Tuning an antibody Fv against aspartyl-tRNA amidotransferase

A phenylalanine stands among the charged side chains of a mostly helical site on our target, aspartyl-tRNA amidotransferase from Eubacteriales. The binder is an antibody Fv with a heavy chain (HC) and a light chain (LC). Every structure and binding outcome here is computed, and none is measured.

The target sequence, which may be one domain of the protein: MSLKEKFLSDMKEAMKEKNVLRKNTIQLVRAAVLQKEKDTLQEVSDEQILDILVQEVKKRKDALIDFKKAERQDLIEETEAELAVLSTYMPQQFSEEDLLKIIQKIIGEVGATSMKDMGKVMTLLTPQVKGRADSSQVSRIVKECLTKQ

The starting design: VH: DVQLQESGPSLVKPSQTLSLTCSVTGDSISRGLWSWIRKFPGNRLEYMGYVIRSGPPRYNPSLKSRISITRDTSKNQYYLDLNSVTTEDTATYYCANSSYDYWGQGTLVTVSA VL: DIVLTQSPATLSVTPGNSVSLSCRASQSVGKYLHWYQQKSHESPRLLIKAAKDLESGIPSRFSGSGSGTDFTLSINSVETEDFGMYFCQQRYRSPTTFGGGTKLEIK

The two are predicted to dock like this:
Amino acid sequence: MSLKEKFLSDMKEAMKEKNVLRKNTIQLVRAAVLQKEKDTLQEVSDEQILDILVQEVKKRKDALIDFKKAERQDLIEETEAELAVLSTYMPQQFSEEDLLKIIQKIIGEVGATSMKDMGKVMTLLTPQVKGRADSSQVSRIVKECLTKQ
Amino acid sequence: DVQLQESGPSLVKPSQTLSLTCSVTGDSISRGLWSWIRKFPGNRLEYMGYVIRSGPPRYNPSLKSRISITRDTSKNQYYLDLNSVTTEDTATYYCANSSYDYWGQGTLVTVSA
Amino acid sequence: DIVLTQSPATLSVTPGNSVSLSCRASQSVGKYLHWYQQKSHESPRLLIKAAKDLESGIPSRFSGSGSGTDFTLSINSVETEDFGMYFCQQRYRSPTTFGGGTKLEIK
């Protein structure tokens, strides 16, 4: 079952359960997928849908920083609930420990020794961690590894 | 220190659009949450809505589709547009930052024929 | 919408005396209740965050207490600069709402 088909099925389930937040969150993702298909005149793959999900998650994580500064508990709770819904469509996330192991392996494979090698590391790393780790976290850990030695 | 300053017309006719500007110094509006609040005659405060770095603006349902809050990060300004005003929209309008610890001085807008 | 009812509407006090201002919510807002002061011709000034946390730069004669539906702002030994309006705000349920205010005036 494609992600596109899963969204439709899950939205119908959320409607039956009267889970308004889940329904609306799924519908926002479905709308973004449909807009992408309209703009490109091509059917969207599951990999492209994962890109959309990553962006929707990033938007909400960024908004939480601001809602916490504003002490807006109403907006914090709504945003956290939306993130929980989106997370059900994301592949299993790497722990920081697992991510470090992957990064160290790639650094060893390319013989990376300094920040000048960052591009080589990221080129091999990005496909392996796409949608499974926060891009800020990935960049930070790579930088730390390259600047230690 | 953060400073906010409201500007715009003090008199608007019924059915027109009320448009205000908030100019911010000492902080960047490309970060954080930036709000509009109004105070009616009789000291009733109403939260109107916000713009935020990531995501759409969000509005008090009492204003329905009459309100729009936008921003221009290059000018470090954000804006309030309130359509189809009536005399009931007469109020002092304030802009405020994320923590609500910095507010503008307020600008009185009167809606009158 | 959550309604915040402030009482009394007006409170007359002689400087040096202490006062308490009440804010009652129509349903529980937990600790997510904030207090503001607004003097004549000035903008609102945040005093108390999250029911009892004093904002930086606010004199220690101000304090907040309460949770759920009943909240109190206390001013120990009122000073002349304290006269003005006081508002509560809840940030628990959208839309965020304010109370109708209490006017603190000289007796």

Numbering runs sequentially along each chain, not by an antibody scheme. Binder residues carry HC or LC, and all others belong to the target. At the start, HC L33, HC Y50 and HC I52 surround that phenylalanine, F67, while both chains reach the target loop containing E71 and R72. Each trial is compared with the best design so far, called the working design, and its mutations carry forward only if the prediction improves.

1. Is HC Y100->F/LC Y92->K beneficial, detrimental or neutral? It is predicted to be beneficial, and both mutations enter the working design. In CDR-H3, removing the hydroxyl at HC 100 trades a hydrogen bond to R72 for packing against it. In CDR-L3, LC Y92 rests on Q73, whereas the lysine reaches E77 and forms a salt bridge. Elsewhere, HC R53 gains a salt bridge to D66 and HC Y47 loses its hydrogen bond to R72. The new charge pairs plausibly help, but neither mutation can be credited alone.

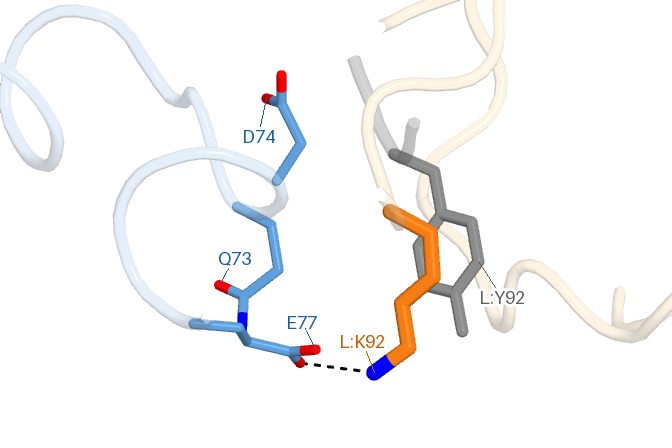
LC Y92->K, with the old side chain in gray, the new one in orange and target residues Q73, D74 and E77 in blue. Dashes in these pictures mark polar contacts in a single prediction; the description keeps to bonds found in a majority of the models.

2. Does LC Y32->N leave affinity intact? No, predicted affinity drops. The CDR-L1 tyrosine lies against Q73, while the shorter asparagine only grazes Q73 and E71. LC K92 also lets go of E77, which pairs with LC R93 instead. Reduced contact with Q73 is a likely cost, and the tyrosine stays.

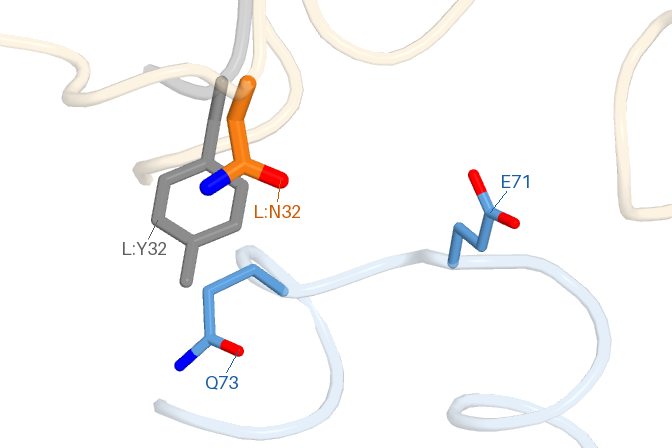
LC Y32->N beside target residues E71 and Q73.

3. True or false: HC S98->A makes this a weaker binder? False; its modelled binding hardly shifts. Serine and alanine at this CDR-H3 position both sit at the very edge of contact with A70 and R72, so the hydroxyl appears to contribute little. The working design keeps serine.

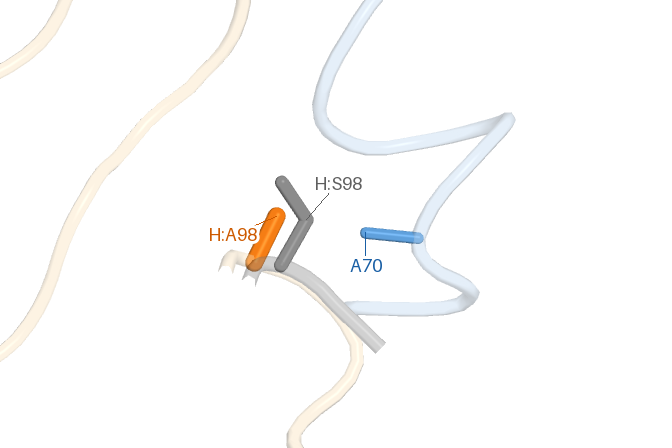
HC S98->A beside target residue A70.

4. What happens to binding if we go with HC R53->L/LC T96->Y? It is predicted to get far weaker. Beforehand, HC R53 in CDR-H2 forms a salt bridge with D66, and LC T96 in CDR-L3 lightly brushes R72 and D74. The mutant cannot be placed reliably on the target, so its contacts are unknown. Losing a positive charge near acidic residues could hurt, as could forcing in a bulky ring. Both mutations are dropped.

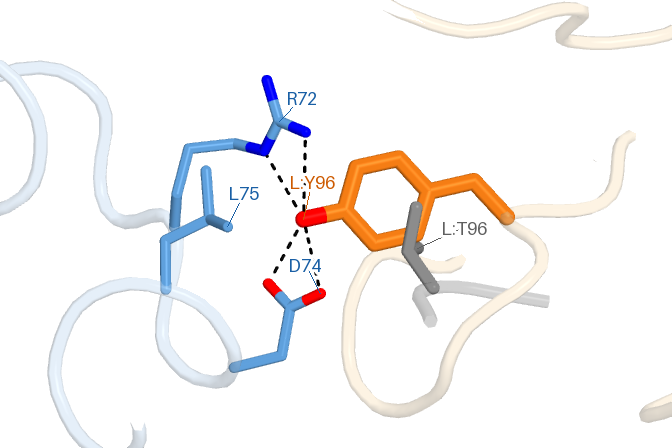
LC T96->Y with target residues R72, D74 and L75.

5. Does HC S98->R make the Fv bind better? No, it is predicted to bind worse. Unlike the serine, the arginine presses on A70 and makes a hydrogen bond to R72 that involves the backbone. However, HC S99 comes off A70, LC K49 loses its salt bridge with E71, and HC R58 ends up near the similarly charged R60. Since alanine is tolerated here, the large, charged side chain probably disturbs its surroundings. Serine stays.

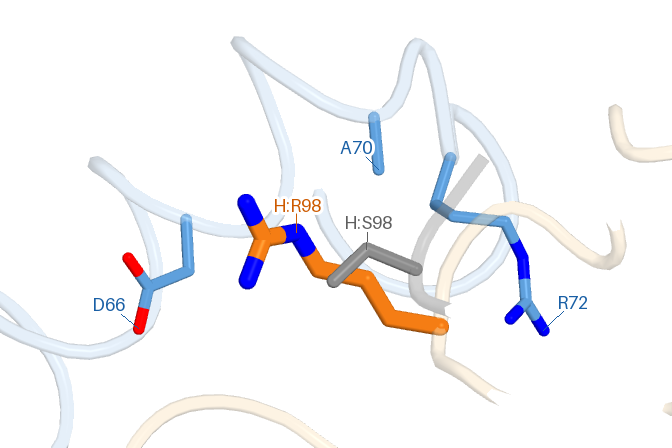
HC S98->R with target residues D66, A70 and R72.

6. What is the expected effect of HC L33->V? It is expected to enhance binding, and valine joins the working design. Both side chains at this CDR-H1 position lie against F67, and the only other change is the loss of the salt bridge between HC R53 and D66. The contacts do not explain the gain, though a more compact hydrophobic group may fit the ring better.

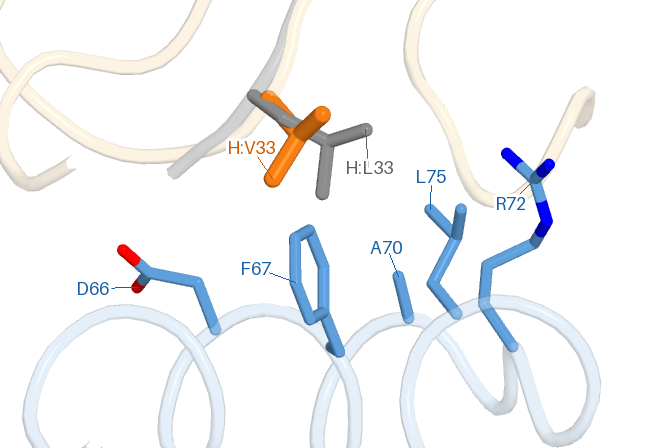
HC L33->V with target F67 and nearby D66, A70, R72 and L75.

7. Would you call LC R91->K beneficial, detrimental or neutral? Neutral, by prediction, so arginine stays. This CDR-L3 residue bonds backbone to backbone with D74, which lysine does equally well. The lysine adds contact with R72, and HC S54 gains a hydrogen bond to the K59 backbone, without a clear benefit.

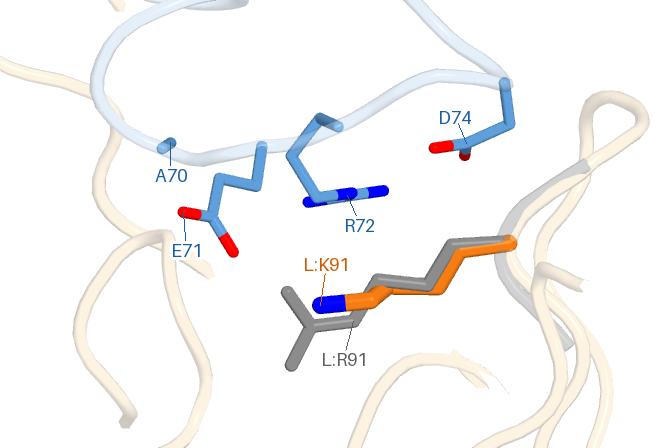
LC R91->K with target residues A70, E71, R72 and D74.

8. Does affinity survive HC G55->L/LC Y32->N? Yes, computed affinity is about the same, and neither mutation is kept. The CDR-H2 glycine scarcely reaches K59, whereas leucine spreads over K59, R60 and A63. The asparagine maintains contact with Q73 this time, but E77 again switches from LC K92 to LC R93. Because the asparagine alone is unfavorable in trial 2, the leucine may be offsetting its cost.

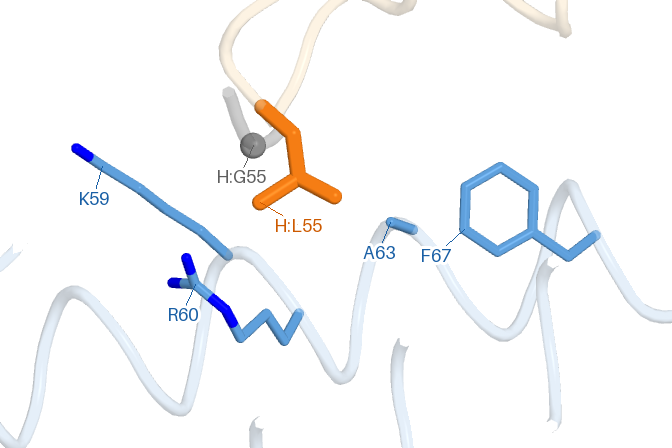
HC G55->L with target residues K59, R60, A63 and F67.

9. Is it true that HC R58->K/LC Y32->H weakens binding? No, predicted binding barely moves. HC R58 in CDR-H2 forms salt bridges with E78 and E82 and a hydrogen bond with T79, while lysine retains only the bridge to E82. Histidine rests on Q73 as tyrosine does. Keeping a positive charge at one position and a ring at the other may be enough. The working design is unchanged.

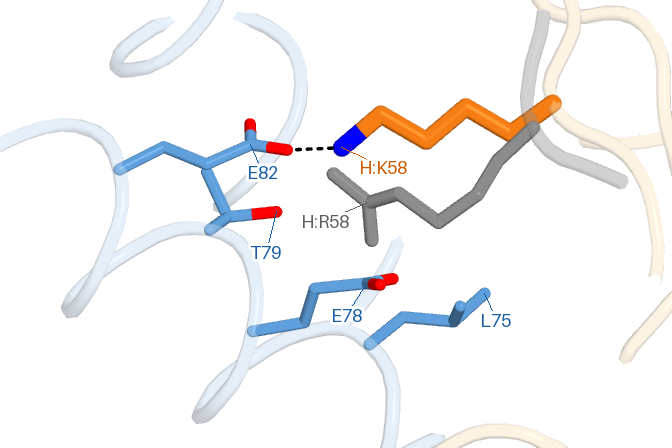
HC R58->K with target residues L75, E78, T79 and E82.

10. What becomes of binding with HC S99->I/LC R91->H? It gets weaker in the model, and the pair is set aside. In CDR-H3, isoleucine contacts A70 just as serine does. The histidine preserves the backbone bond to D74 and also hydrogen-bonds to the backbones of E71 and Q73, but HC F100 loses its contact with R72. That loss may outweigh the added bonds, although we cannot tell which mutation is responsible.

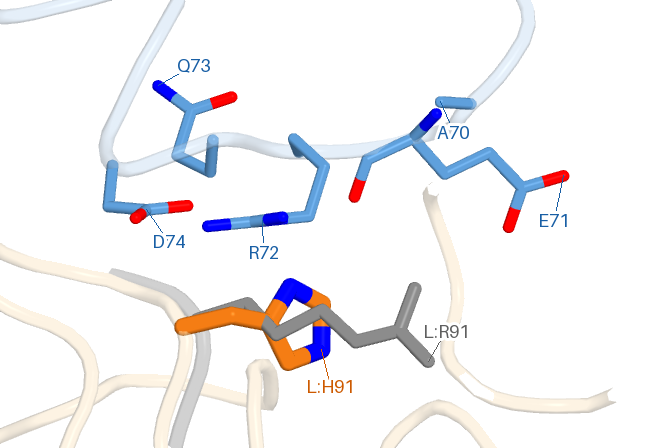
LC R91->H with target residues A70 through D74.

11. Does HC F100->Y/LC S94->D improve binding? No, predicted binding is far worse, and both are discarded. In the working design, HC F100 leans on R72, and LC S94 in CDR-L3 touches and hydrogen-bonds to E78. No trustworthy arrangement of the mutant complex emerges. Repulsion between the new aspartate and E78 is a reasonable suspect, but the trial also undoes part of trial 1.

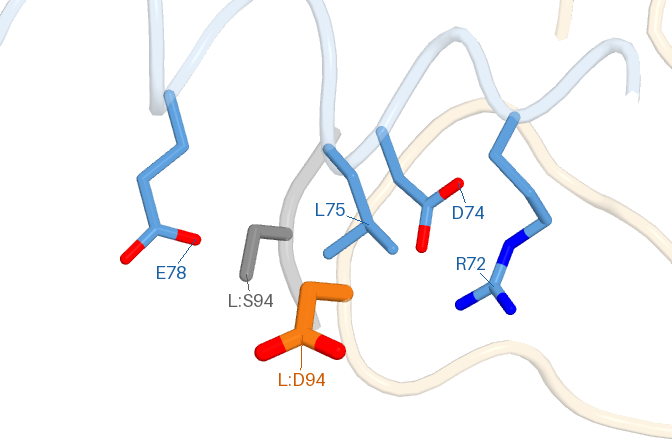
LC S94->D with target residues R72, D74, L75 and E78.

12. What effect should we expect from LC K49->Y? It is expected to diminish binding. This framework lysine forms a salt bridge with E71, which the uncharged tyrosine hardly reaches, and LC K92 also loses its packing against E77. The result suggests that a charge pair outside the CDRs matters here, and the lysine stays.

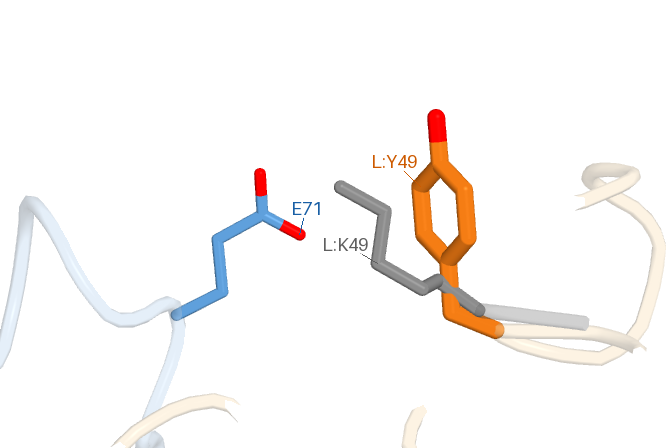
LC K49->Y beside target residue E71.

13. Which describes HC S54->R/LC Y32->P: beneficial, detrimental or neutral? The prediction is neutral, so neither is adopted. The CDR-H2 serine only skims K59, D62 and A63. Arginine lies against D62 and forms a salt bridge with it, but also approaches the target's positive K58. Proline preserves the contact with Q73, while LC K92 loses E77. These gains and losses may cancel.

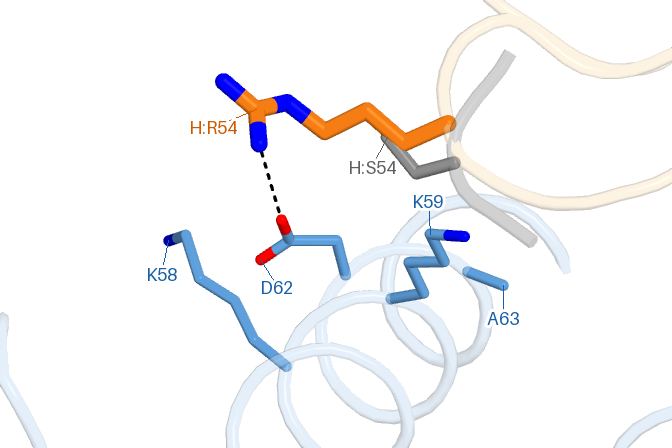
HC S54->R with target residues K58, K59, D62 and A63.

14. Does LC Y32->F/LC S94->R leave affinity intact? Yes, predicted affinity holds, though with no gain to carry forward. Phenylalanine meets Q73 without needing tyrosine's hydroxyl. Arginine replaces serine's hydrogen bond to E78 with a salt bridge and also reaches L75. Meanwhile, HC R58 stops packing against E78 and HC Y47 regains its bond to R72. This acidic patch seems to accept another positive charge.

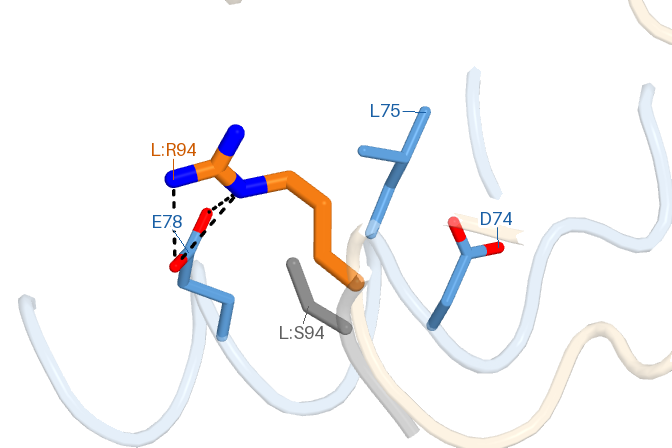
LC S94->R with target residues D74, L75 and E78.

15. True or false: HC G55->L/LC K92->Y gives a weaker binder? False; computed binding is much the same, and the working design stands. Leucine covers K59, R60, A63 and F67, where glycine offers almost nothing. The tyrosine gives up lysine's salt bridge to E77 and makes only glancing contact. As in trial 8, added packing may be paying for a loss elsewhere.

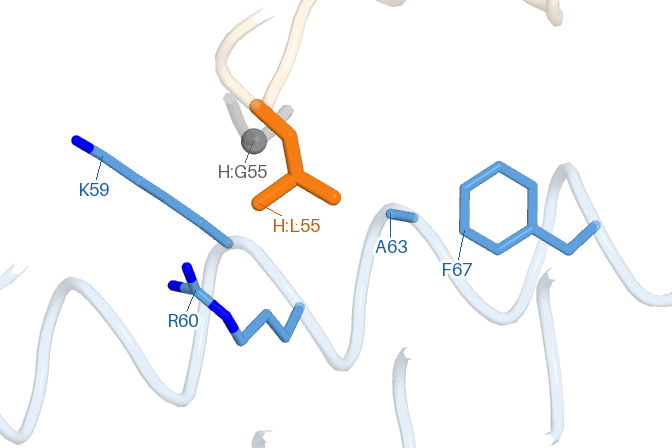
HC G55->L beside target residues K59, R60, A63 and F67.

16. What happens if we go with HC G55->L/LC S94->T? Predicted binding improves, and both mutations enter the working design. Leucine again fills the space over K59, R60, A63 and F67. Threonine keeps serine's hydrogen bond to E78 and, with its extra methyl group, also contacts D74 and L75. HC S54 gains bonds to the backbones of K59 and A63, while HC R58 loses its E78 packing and its bond to T79. Extra packing with the E77 salt bridge preserved probably explains the gain, though neither mutation is tested alone.

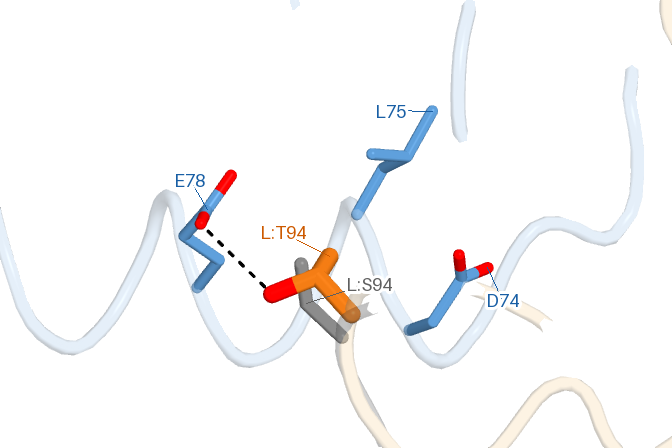
LC S94->T with target residues D74, L75 and E78.

17. Does HC L55->I/LC Y32->R make the Fv bind better? No, modelled binding stays about the same, and neither is kept. Isoleucine covers the same residues as leucine, and arginine adds a hydrogen bond to the existing Q73 contact. HC R31 and HC R53 gain salt bridges to D62, while LC R91 loses a bond to the E71 backbone. The added polar contacts bring no evident advantage.

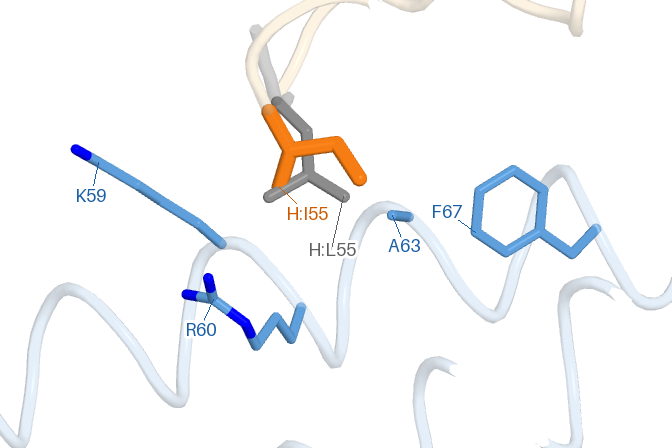
HC L55->I with target residues K59, R60, A63 and F67.

The best design overall comes from trial 16 and carries HC L33->V/HC G55->L/HC Y100->F/LC Y92->K/LC S94->T. It is predicted to bind far better than the start, with moderate confidence in the modelled interface.

Its sequence: VH: DVQLQESGPSLVKPSQTLSLTCSVTGDSISRGVWSWIRKFPGNRLEYMGYVIRSLPPRYNPSLKSRISITRDTSKNQYYLDLNSVTTEDTATYYCANSSFDYWGQGTLVTVSA VL: DIVLTQSPATLSVTPGNSVSLSCRASQSVGKYLHWYQQKSHESPRLLIKAAKDLESGIPSRFSGSGSGTDFTLSINSVETEDFGMYFCQQRKRTPTTFGGGTKLEIK

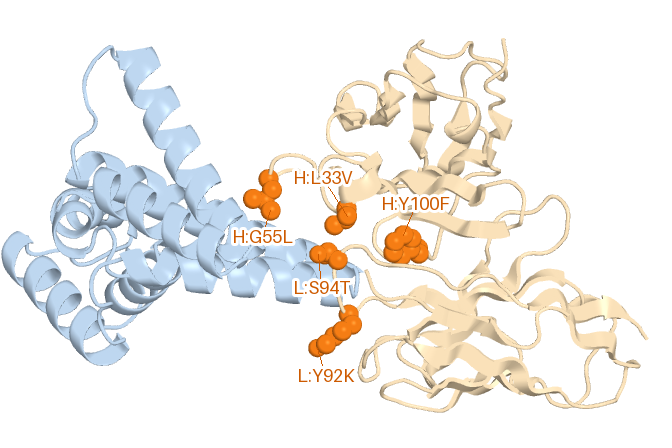
The whole final complex, with the target in pale blue, the binder in pale orange and the side chains that differ from the start as orange spheres.

So what does this target want from a binder? The predictions favor hydrophobic cover over F67 and its helix: a compact valine at HC 33, leucine or isoleucine at HC 55, and the unvaried HC Y50 and HC I52. At A70 and R72, they favor small residues at HC 98 and probably HC 99, with phenylalanine at HC 100. LC 91 holds the D74 backbone with either arginine or lysine. LC 32 accepts several side chains that keep touching Q73, although these appear only in paired mutations.

Around that core, the predictions favor positive charges facing the target's glutamates: LC K49 at E71, LC K92 at E77, and arginine or lysine at HC 58 near E82. LC 94 suits a hydrogen-bond donor toward E78, with threonine in the best design. Avoid a bulky residue at HC 98, a weakened Q73 contact and loss of the E71 salt bridge. Be wary of aspartate at LC 94, tyrosine at LC 96 and leucine at HC 53, each of which is part of a pair with a large predicted loss.